# Shaping a minibinder against an archaeal DUF5615 protein

The surface this binder covers is built from helices, strands and loops of an archaeal DUF5615 domain-containing protein. It mixes leucine, isoleucine, valine and aromatic side chains with charged and polar ones. The binder is a 63-residue miniprotein with three helices.

Target sequence: MRLLLDEMYSGLKEHFEALGWTVFTVHELGLRGAKDKEIVECAKEMDLILVTQDQKQAEIAELLGVKCVFISNALIAKIADAKIREKYPEAREKGE

Starting binder sequence: FRKQIDNFIRVMRKRIQNLSEGKRKEMQDNLAIYSPLLYGAESEEESIAIQVLFLMEFPKAQS

Predicted structure:
Amino acid sequence: MRLLLDEMYSGLKEHFEALGWTVFTVHELGLRGAKDKEIVECAKEMDLILVTQDQKQAEIAELLGVKCVFISNALIAKIADAKIREKYPEAREKGE
Amino acid sequence: FRKQIDNFIRVMRKRIQNLSEGKRKEMQDNLAIYSPLLYGAESEEESIAIQVLFLMEFPKAQS
């Protein structure tokens, strides 16, 4: 797997590399402050999967045919809800 | 991409064992929550998103 991590997720680089992935960050590629399109174009040229929380970047990636992992607020909330229910059995029991 | 999910879970279990006992149990429970979400992902992109969110919860190594 070949990833381009948005600056927000750059701290995860070593975690993914331990899983056997090839990982680049926006900073390493000299793309700090670059426009969304430039970042997406770089991911396309290097055949990287772009990891982002920015909906505009994700839309540009779709438009340009670039693989993109868009981390939506809905997904975040879904996972947070599941975690809360697991950690607090009383909440799990009430939520069914 | 199912093999990639299997590998992620396997590696995370190993790394969880290196945590303090209290954090280990917490992250084992957390992985059990994420595991069905990972296998239920409709795309590789969704599975990676779920992995990112799990890793954001992982305690930073102090070593």

Every structure and binding effect described here is computed rather than measured. Each round is compared with the reference, the best design so far, which at first is the starting binder.

## Round 1: A49→R

What happens when A49→R puts a long, charged side chain into the binder's helix 3?

The variant is predicted to bind far more weakly. Alanine only grazes target V69, F70, I71 and L75, and with arginine the binder can no longer be placed reliably. A large, charged group probably fits poorly among these nonpolar neighbours.

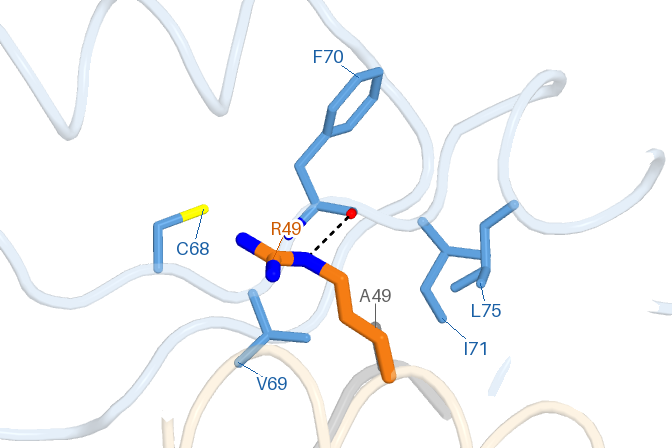
A49→R beside target V69, F70, I71 and L75, with the old side chain gray, the new one orange and target residues blue. These views use one predicted model apiece and draw its polar contacts as dashes; a bond that most other predictions lack is treated as absent in the text.

## Round 2: D29→R and A49→L

How does the binder fare with A49→L, joined by D29→R in helix 2?

The pair is predicted to weaken binding greatly. No dependable bound arrangement emerges, so the new contacts are unknown. Binder D29 has no lasting target contact, which makes position 49 the likelier cause. Leucine is nonpolar, so the trouble may be size, although the substitutions are not tested separately.

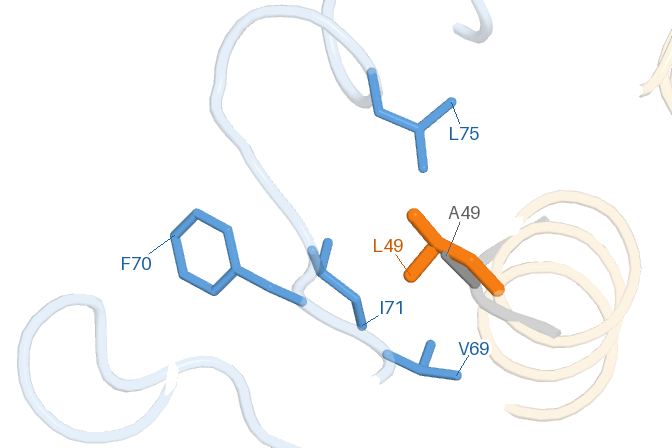
A49→L among target V69, F70, I71 and L75.

## Round 3: I48→L

Does it matter if I48→L moves a side-chain branch in helix 3?

Predicted binding stays about the same, and the reference is kept. Leucine rests against target W21 and V69, as isoleucine does. This patch appears to accept either hydrophobic shape.

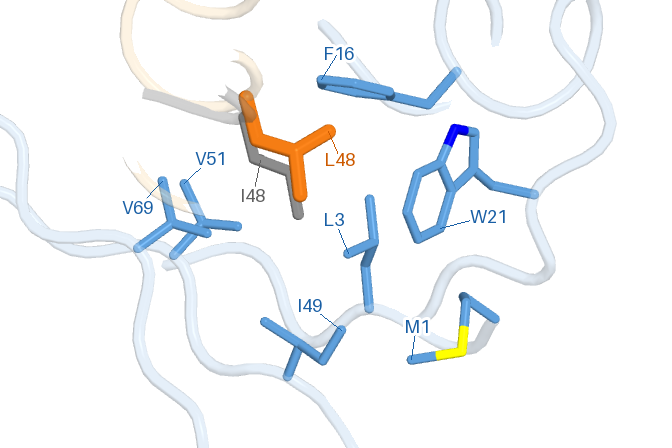
I48→L with surrounding target residues, including F16, W21 and V69.

## Round 4: I33→T and Q51→I

What follows from I33→T in helix 2 together with Q51→I in helix 3?

The variant is predicted to bind about as tightly as the reference, which stays. The smaller threonine keeps target A82 and K83 but loses E86. Binder Q51 only skims target F16, L19 and W21, whereas isoleucine settles against F16. Elsewhere, binder R15 loses its packing against target H15. These gains and losses may cancel.

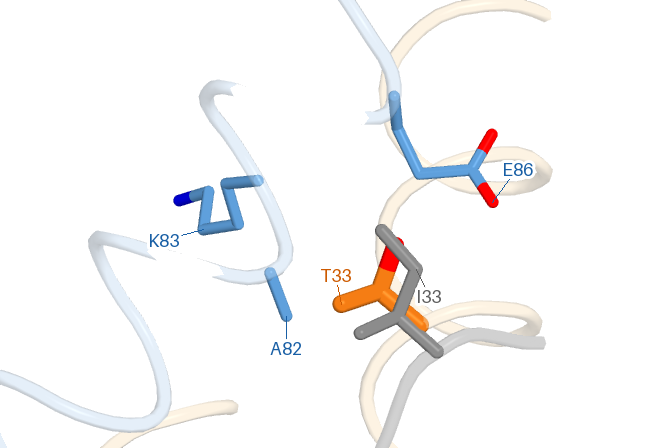
I33→T next to target A82, K83 and E86.

## Round 5: F8→W and I33→Q

What is the effect of combining F8→W in helix 1 with I33→Q?

Binding is predicted to be much weaker. In the reference, binder F8 lies against target L19, and binder I33 against target A82, K83 and E86. The variant's position on the target is uncertain. A larger ring could crowd the first site, or polar glutamine could spoil packing at the second.

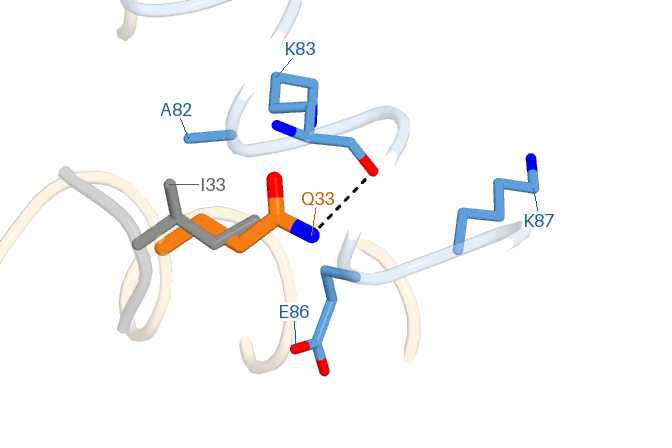
I33→Q near target A82, K83, E86 and K87.

## Round 6: E26→M and L53→M

How does the design respond to E26→M in helix 2 and L53→M in helix 3?

Predicted binding hardly moves, and neither substitution is kept. Binder position 26 has no persistent target contact in either form. Binder M53 meets target I71, L75, I76 and I79 just as leucine does, suggesting that a flexible hydrophobic chain of similar size can fill the same space.

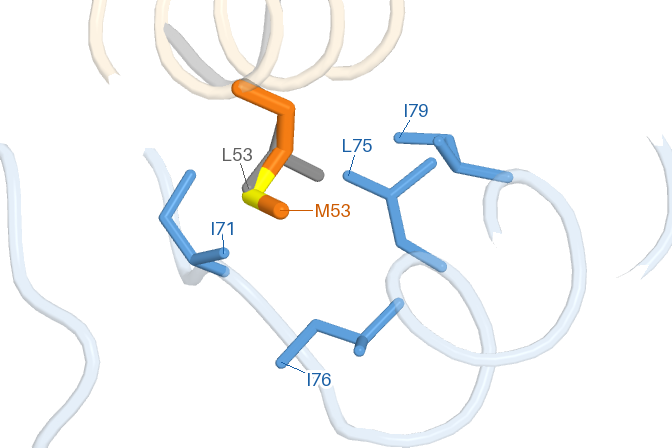
L53→M beside target I71, L75, I76 and I79.

## Round 7: I50→Y and V52→H

What happens when I50→Y and V52→H bring rings into helix 3?

Together they are predicted to weaken binding sharply. Binder I50 ordinarily touches target L75, while binder V52 nestles among target Y9, L12, F16 and I71. The variant yields no trustworthy complex. Both replacements are larger and more polar, so either could disturb this hydrophobic fit.

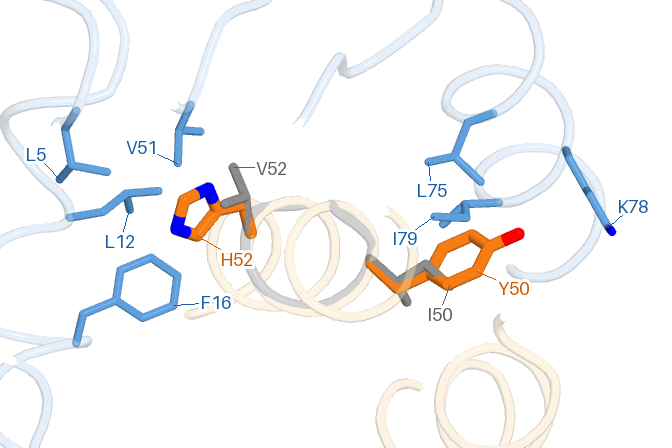
I50→Y and V52→H, with the variant laid onto the earlier design's pose, near target L12, F16, L75 and I79.

## Round 8: I48→M and A49→Y

Where do the neighbouring substitutions I48→M and A49→Y leave the binder?

It is predicted to bind far more weakly. Its placement is too uncertain to tell whether methionine keeps isoleucine's contacts with target W21 and V69. Tyrosine is the stronger suspect, because every enlargement of binder A49 so far accompanies a large predicted loss. Only arginine, however, is tested alone.

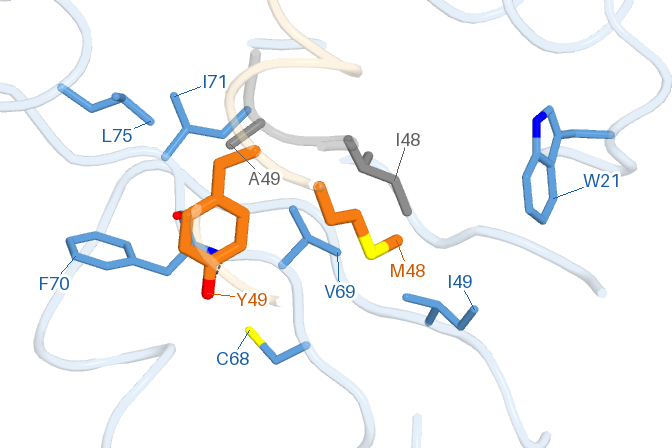
I48→M and A49→Y amid target W21, V69, F70, I71 and L75.

## Round 9: I48→V

What does trimming a carbon with I48→V do?

It leaves predicted binding essentially unchanged, so the reference remains. Valine still reaches target W21 and V69. With round 3, this suggests that binder position 48 tolerates modest differences among branched hydrophobic side chains.

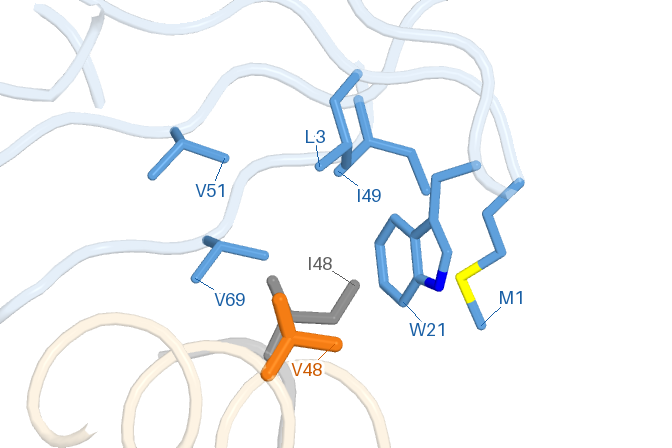
I48→V with nearby target residues, including M1, W21 and V69.

## Round 10: D29→E and L37→K

How do D29→E and L37→K, both in helix 2, affect the design?

The pair is predicted to make little difference to binding and is not adopted. Binder position 29 still lacks a stable target partner. Binder L37 contacts target K78 and I79, while lysine retains only I79. Elsewhere, binder I48 gains target F16 and binder L53 loses target I79, changes that may offset each other.

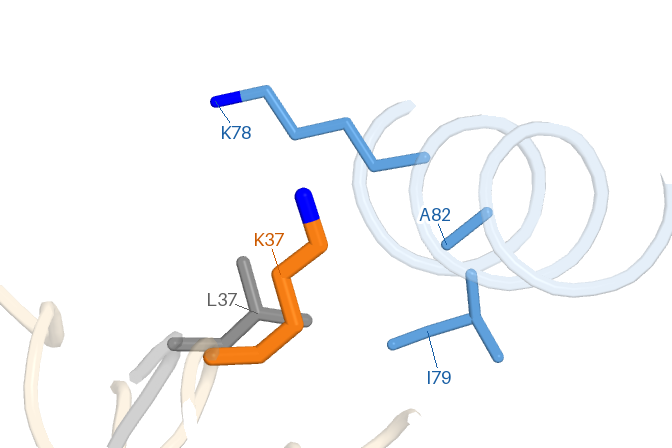
L37→K alongside target K78, I79 and A82.

## Round 11: A49→G and P59→K

What comes of pairing A49→G with P59→K, farther along helix 3?

This variant is predicted to bind more tightly and becomes the reference. Glycine stays in faint contact with target V69, I71 and L75, though no longer with F70. Lysine reaches target G11, where proline has no lasting contact. Packing is lost between binder R15 and target H15, and between binder L53 and target I79.

Glycine may ease a close fit, and replacing proline may allow a more regular helix as well as the new contact. This round cannot separate their contributions.

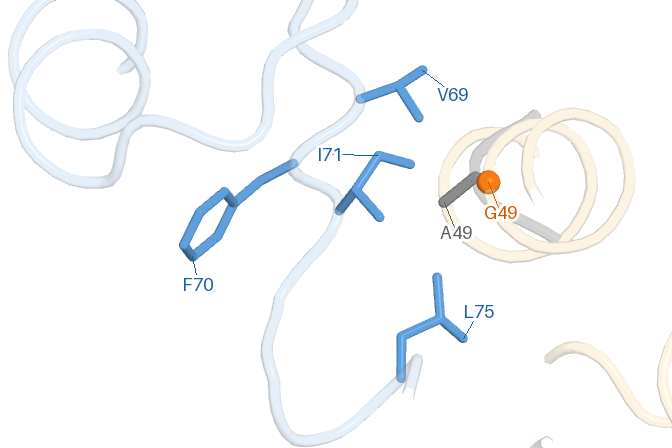
A49→G facing target V69, F70, I71 and L75.

## Round 12: E46→D and M56→I

How does the new reference take E46→D and M56→I in helix 3?

The substitutions are predicted to weaken binding and are dropped. Binder E46 forms a salt bridge with target K78, which the shorter aspartate does not maintain. Isoleucine keeps methionine's contacts with target Y9 and L12. The lost bridge is a plausible cause, although isoleucine's branch near the backbone may also suit the helix less well.

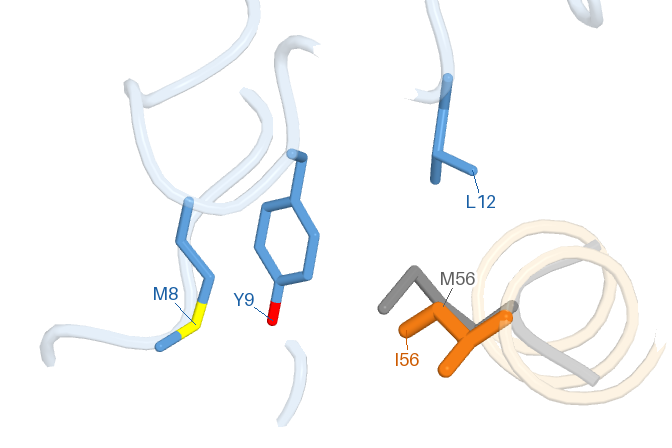
M56→I close to target M8, Y9 and L12.

## Round 13: Q62→E

What happens when Q62→E adds a negative charge near the end of helix 3?

The substitution is predicted to strengthen binding, and it is carried forward. Glutamine only brushes target H15, whereas glutamate forms a hydrogen bond with it, despite lying near the similarly charged target E14.

Binder R15 exchanges its hydrogen bond to target H15 for a salt bridge with target E14. Binder K59 gains target L12 and H15, while binder V52 loses target L12. The rearranged network seems to outweigh the losses and any repulsion.

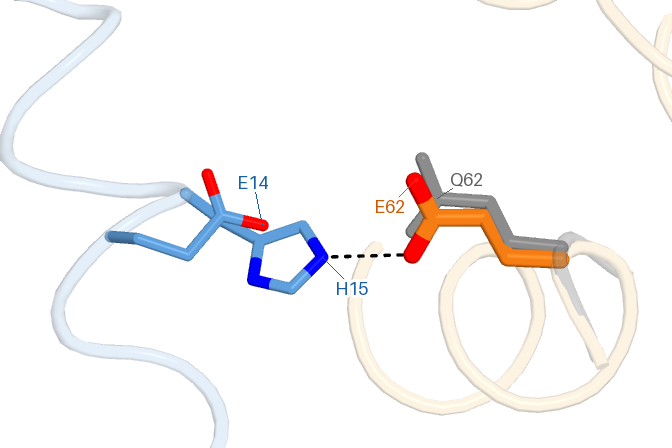
Q62→E beside target E14 and H15.

## Round 14: E57→V

Does removing a charge from helix 3 with E57→V change anything?

The variant is predicted to bind about as well as the reference, so glutamate stays. Its salt bridge with target K83 gives way to a glancing contact from valine. The bridge may contribute little overall, as often happens when water competes for charged groups.

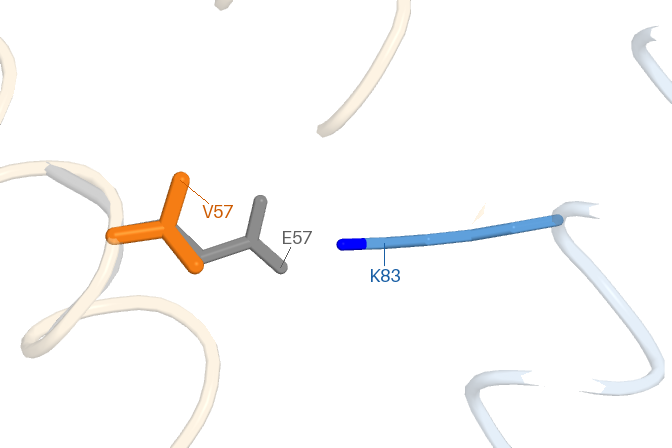
E57→V opposite target K83.

## Round 15: F1→P and M56→Q

What results from F1→P at the binder's amino terminus together with M56→Q?

The design is predicted to bind far more tightly, and both substitutions enter the reference. Binder position 1 has no sustained target contact before or after. Binder Q56 keeps methionine's contact with target Y9 and loses the one with L12.

These contacts do not explain so large a gain. Glutamine might suit a partly exposed site, but neither substitution can be credited alone.

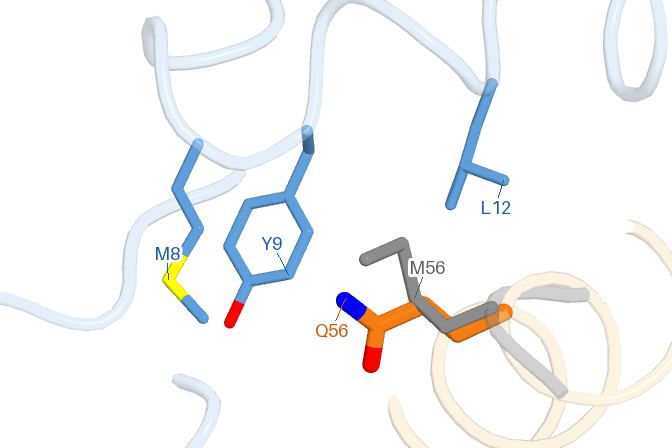
M56→Q with target M8, Y9 and L12.

## Round 16: R15→T and L53→D

How does the binder fare with R15→T in helix 1 and L53→D in helix 3?

Much weaker binding is predicted, and the reference stands. The substitutions remove the arginine that pairs with target E14 and the leucine that sits against target I71, L75 and I76. No reliable binding geometry remains. Burying aspartate's charge in that hydrophobic patch is probably costly, and losing the salt bridge may add to the penalty.

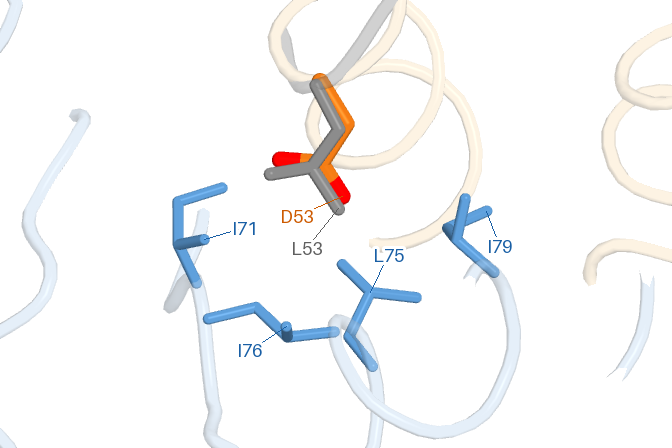
L53→D, with the variant laid onto the earlier design's pose, beside target I71, L75, I76 and I79.

## Round 17: K59→T

What does the shorter side chain of K59→T do in helix 3?

It is predicted to weaken binding, so lysine is retained. Lysine lies along target G11, L12 and H15, while threonine reaches only H15. Binder N7 also loses its hydrogen bond to the backbone of target L19. Binder R15 regains its hydrogen bond to target H15 and binder V52 again meets target L12, apparently without making up the difference. Lysine's reach, charge or greater helix preference could each matter.

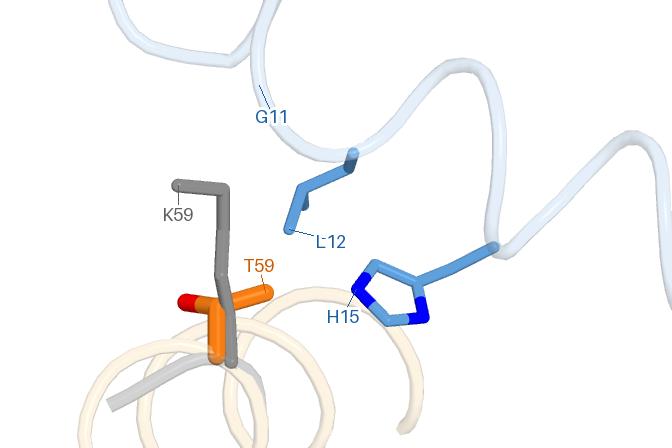
K59→T near target G11, L12 and H15.

## Round 18: Q56→L and K59→M

What happens when Q56→L and K59→M make helix 3 more hydrophobic?

The variant is predicted to bind more weakly and is set aside. Leucine keeps target Y9 and adds L12, while methionine preserves lysine's contacts with target G11, L12 and H15. Binder E44 gains target M1, and binder V52 gains target L12. Against this, binder N7 loses its hydrogen bond to the target L19 backbone, binder I48 loses target F16, and binder L55 loses target L12.

The added hydrophobic groups may shift the fit elsewhere. Polarity could be useful at either substituted position, but the pair does not show which.

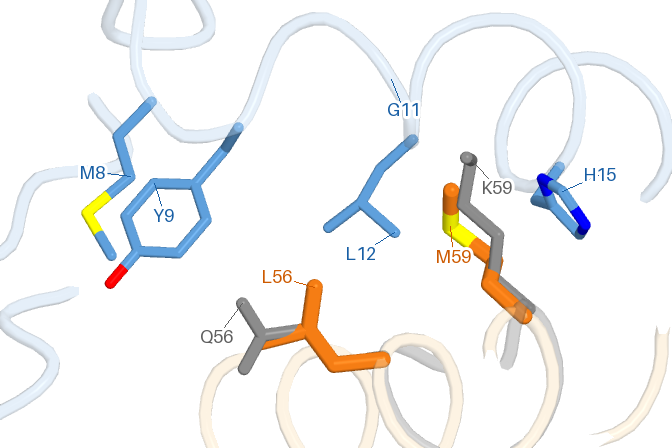
Q56→L and K59→M along target M8, Y9, G11, L12 and H15.

## The resulting design

The best design overall comes from round 15. It carries F1→P, A49→G, M56→Q, P59→K and Q62→E, and is predicted to bind far more tightly than the starting binder, with a confidently modelled interface.

Final binder sequence: PRKQIDNFIRVMRKRIQNLSEGKRKEMQDNLAIYSPLLYGAESEEESIGIQVLFLQEFKKAES

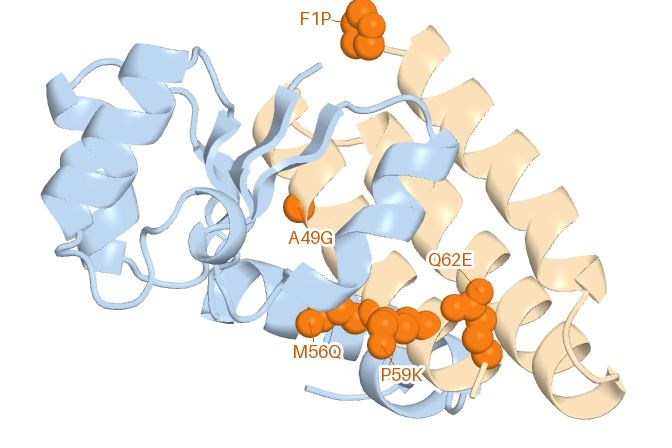
The whole final complex, with the target pale blue, the binder pale orange and side chains that differ from the start as orange spheres.

## What this target wants from a binder

The predictions favor a hydrophobic face on helix 3. Binder I48, V52 and L55 together cover target Y9, L12, F16, W21 and V69, while binder I50 and L53 meet the patch around target L75. Isoleucine, leucine or valine serves at binder position 48, and leucine or methionine at 53. Position 49 is best kept as small as glycine or alanine. Alongside this face, binder F8 and V11 cover target L19, and binder I33, Y34 and L37 line the target helix bearing I79 and K83.

Toward the end of helix 3, the predictions favor longer polar side chains: binder K59 along target G11, L12 and H15, and binder E62 hydrogen-bonded to target H15. Single substitutions support both, whereas Q56 is favored in combination with P1. The salt bridges from binder R15 to target E14 and from binder E46 to target K78 look worth keeping, though neither is tested alone. The one from binder E57 appears dispensable.

The predictions argue against bulk at binder position 49 and threonine at 59. Paired substitutions also counsel against polar rings at 50 and 52, aspartate at 53, tryptophan at 8 with glutamine at 33, and making both 56 and 59 hydrophobic.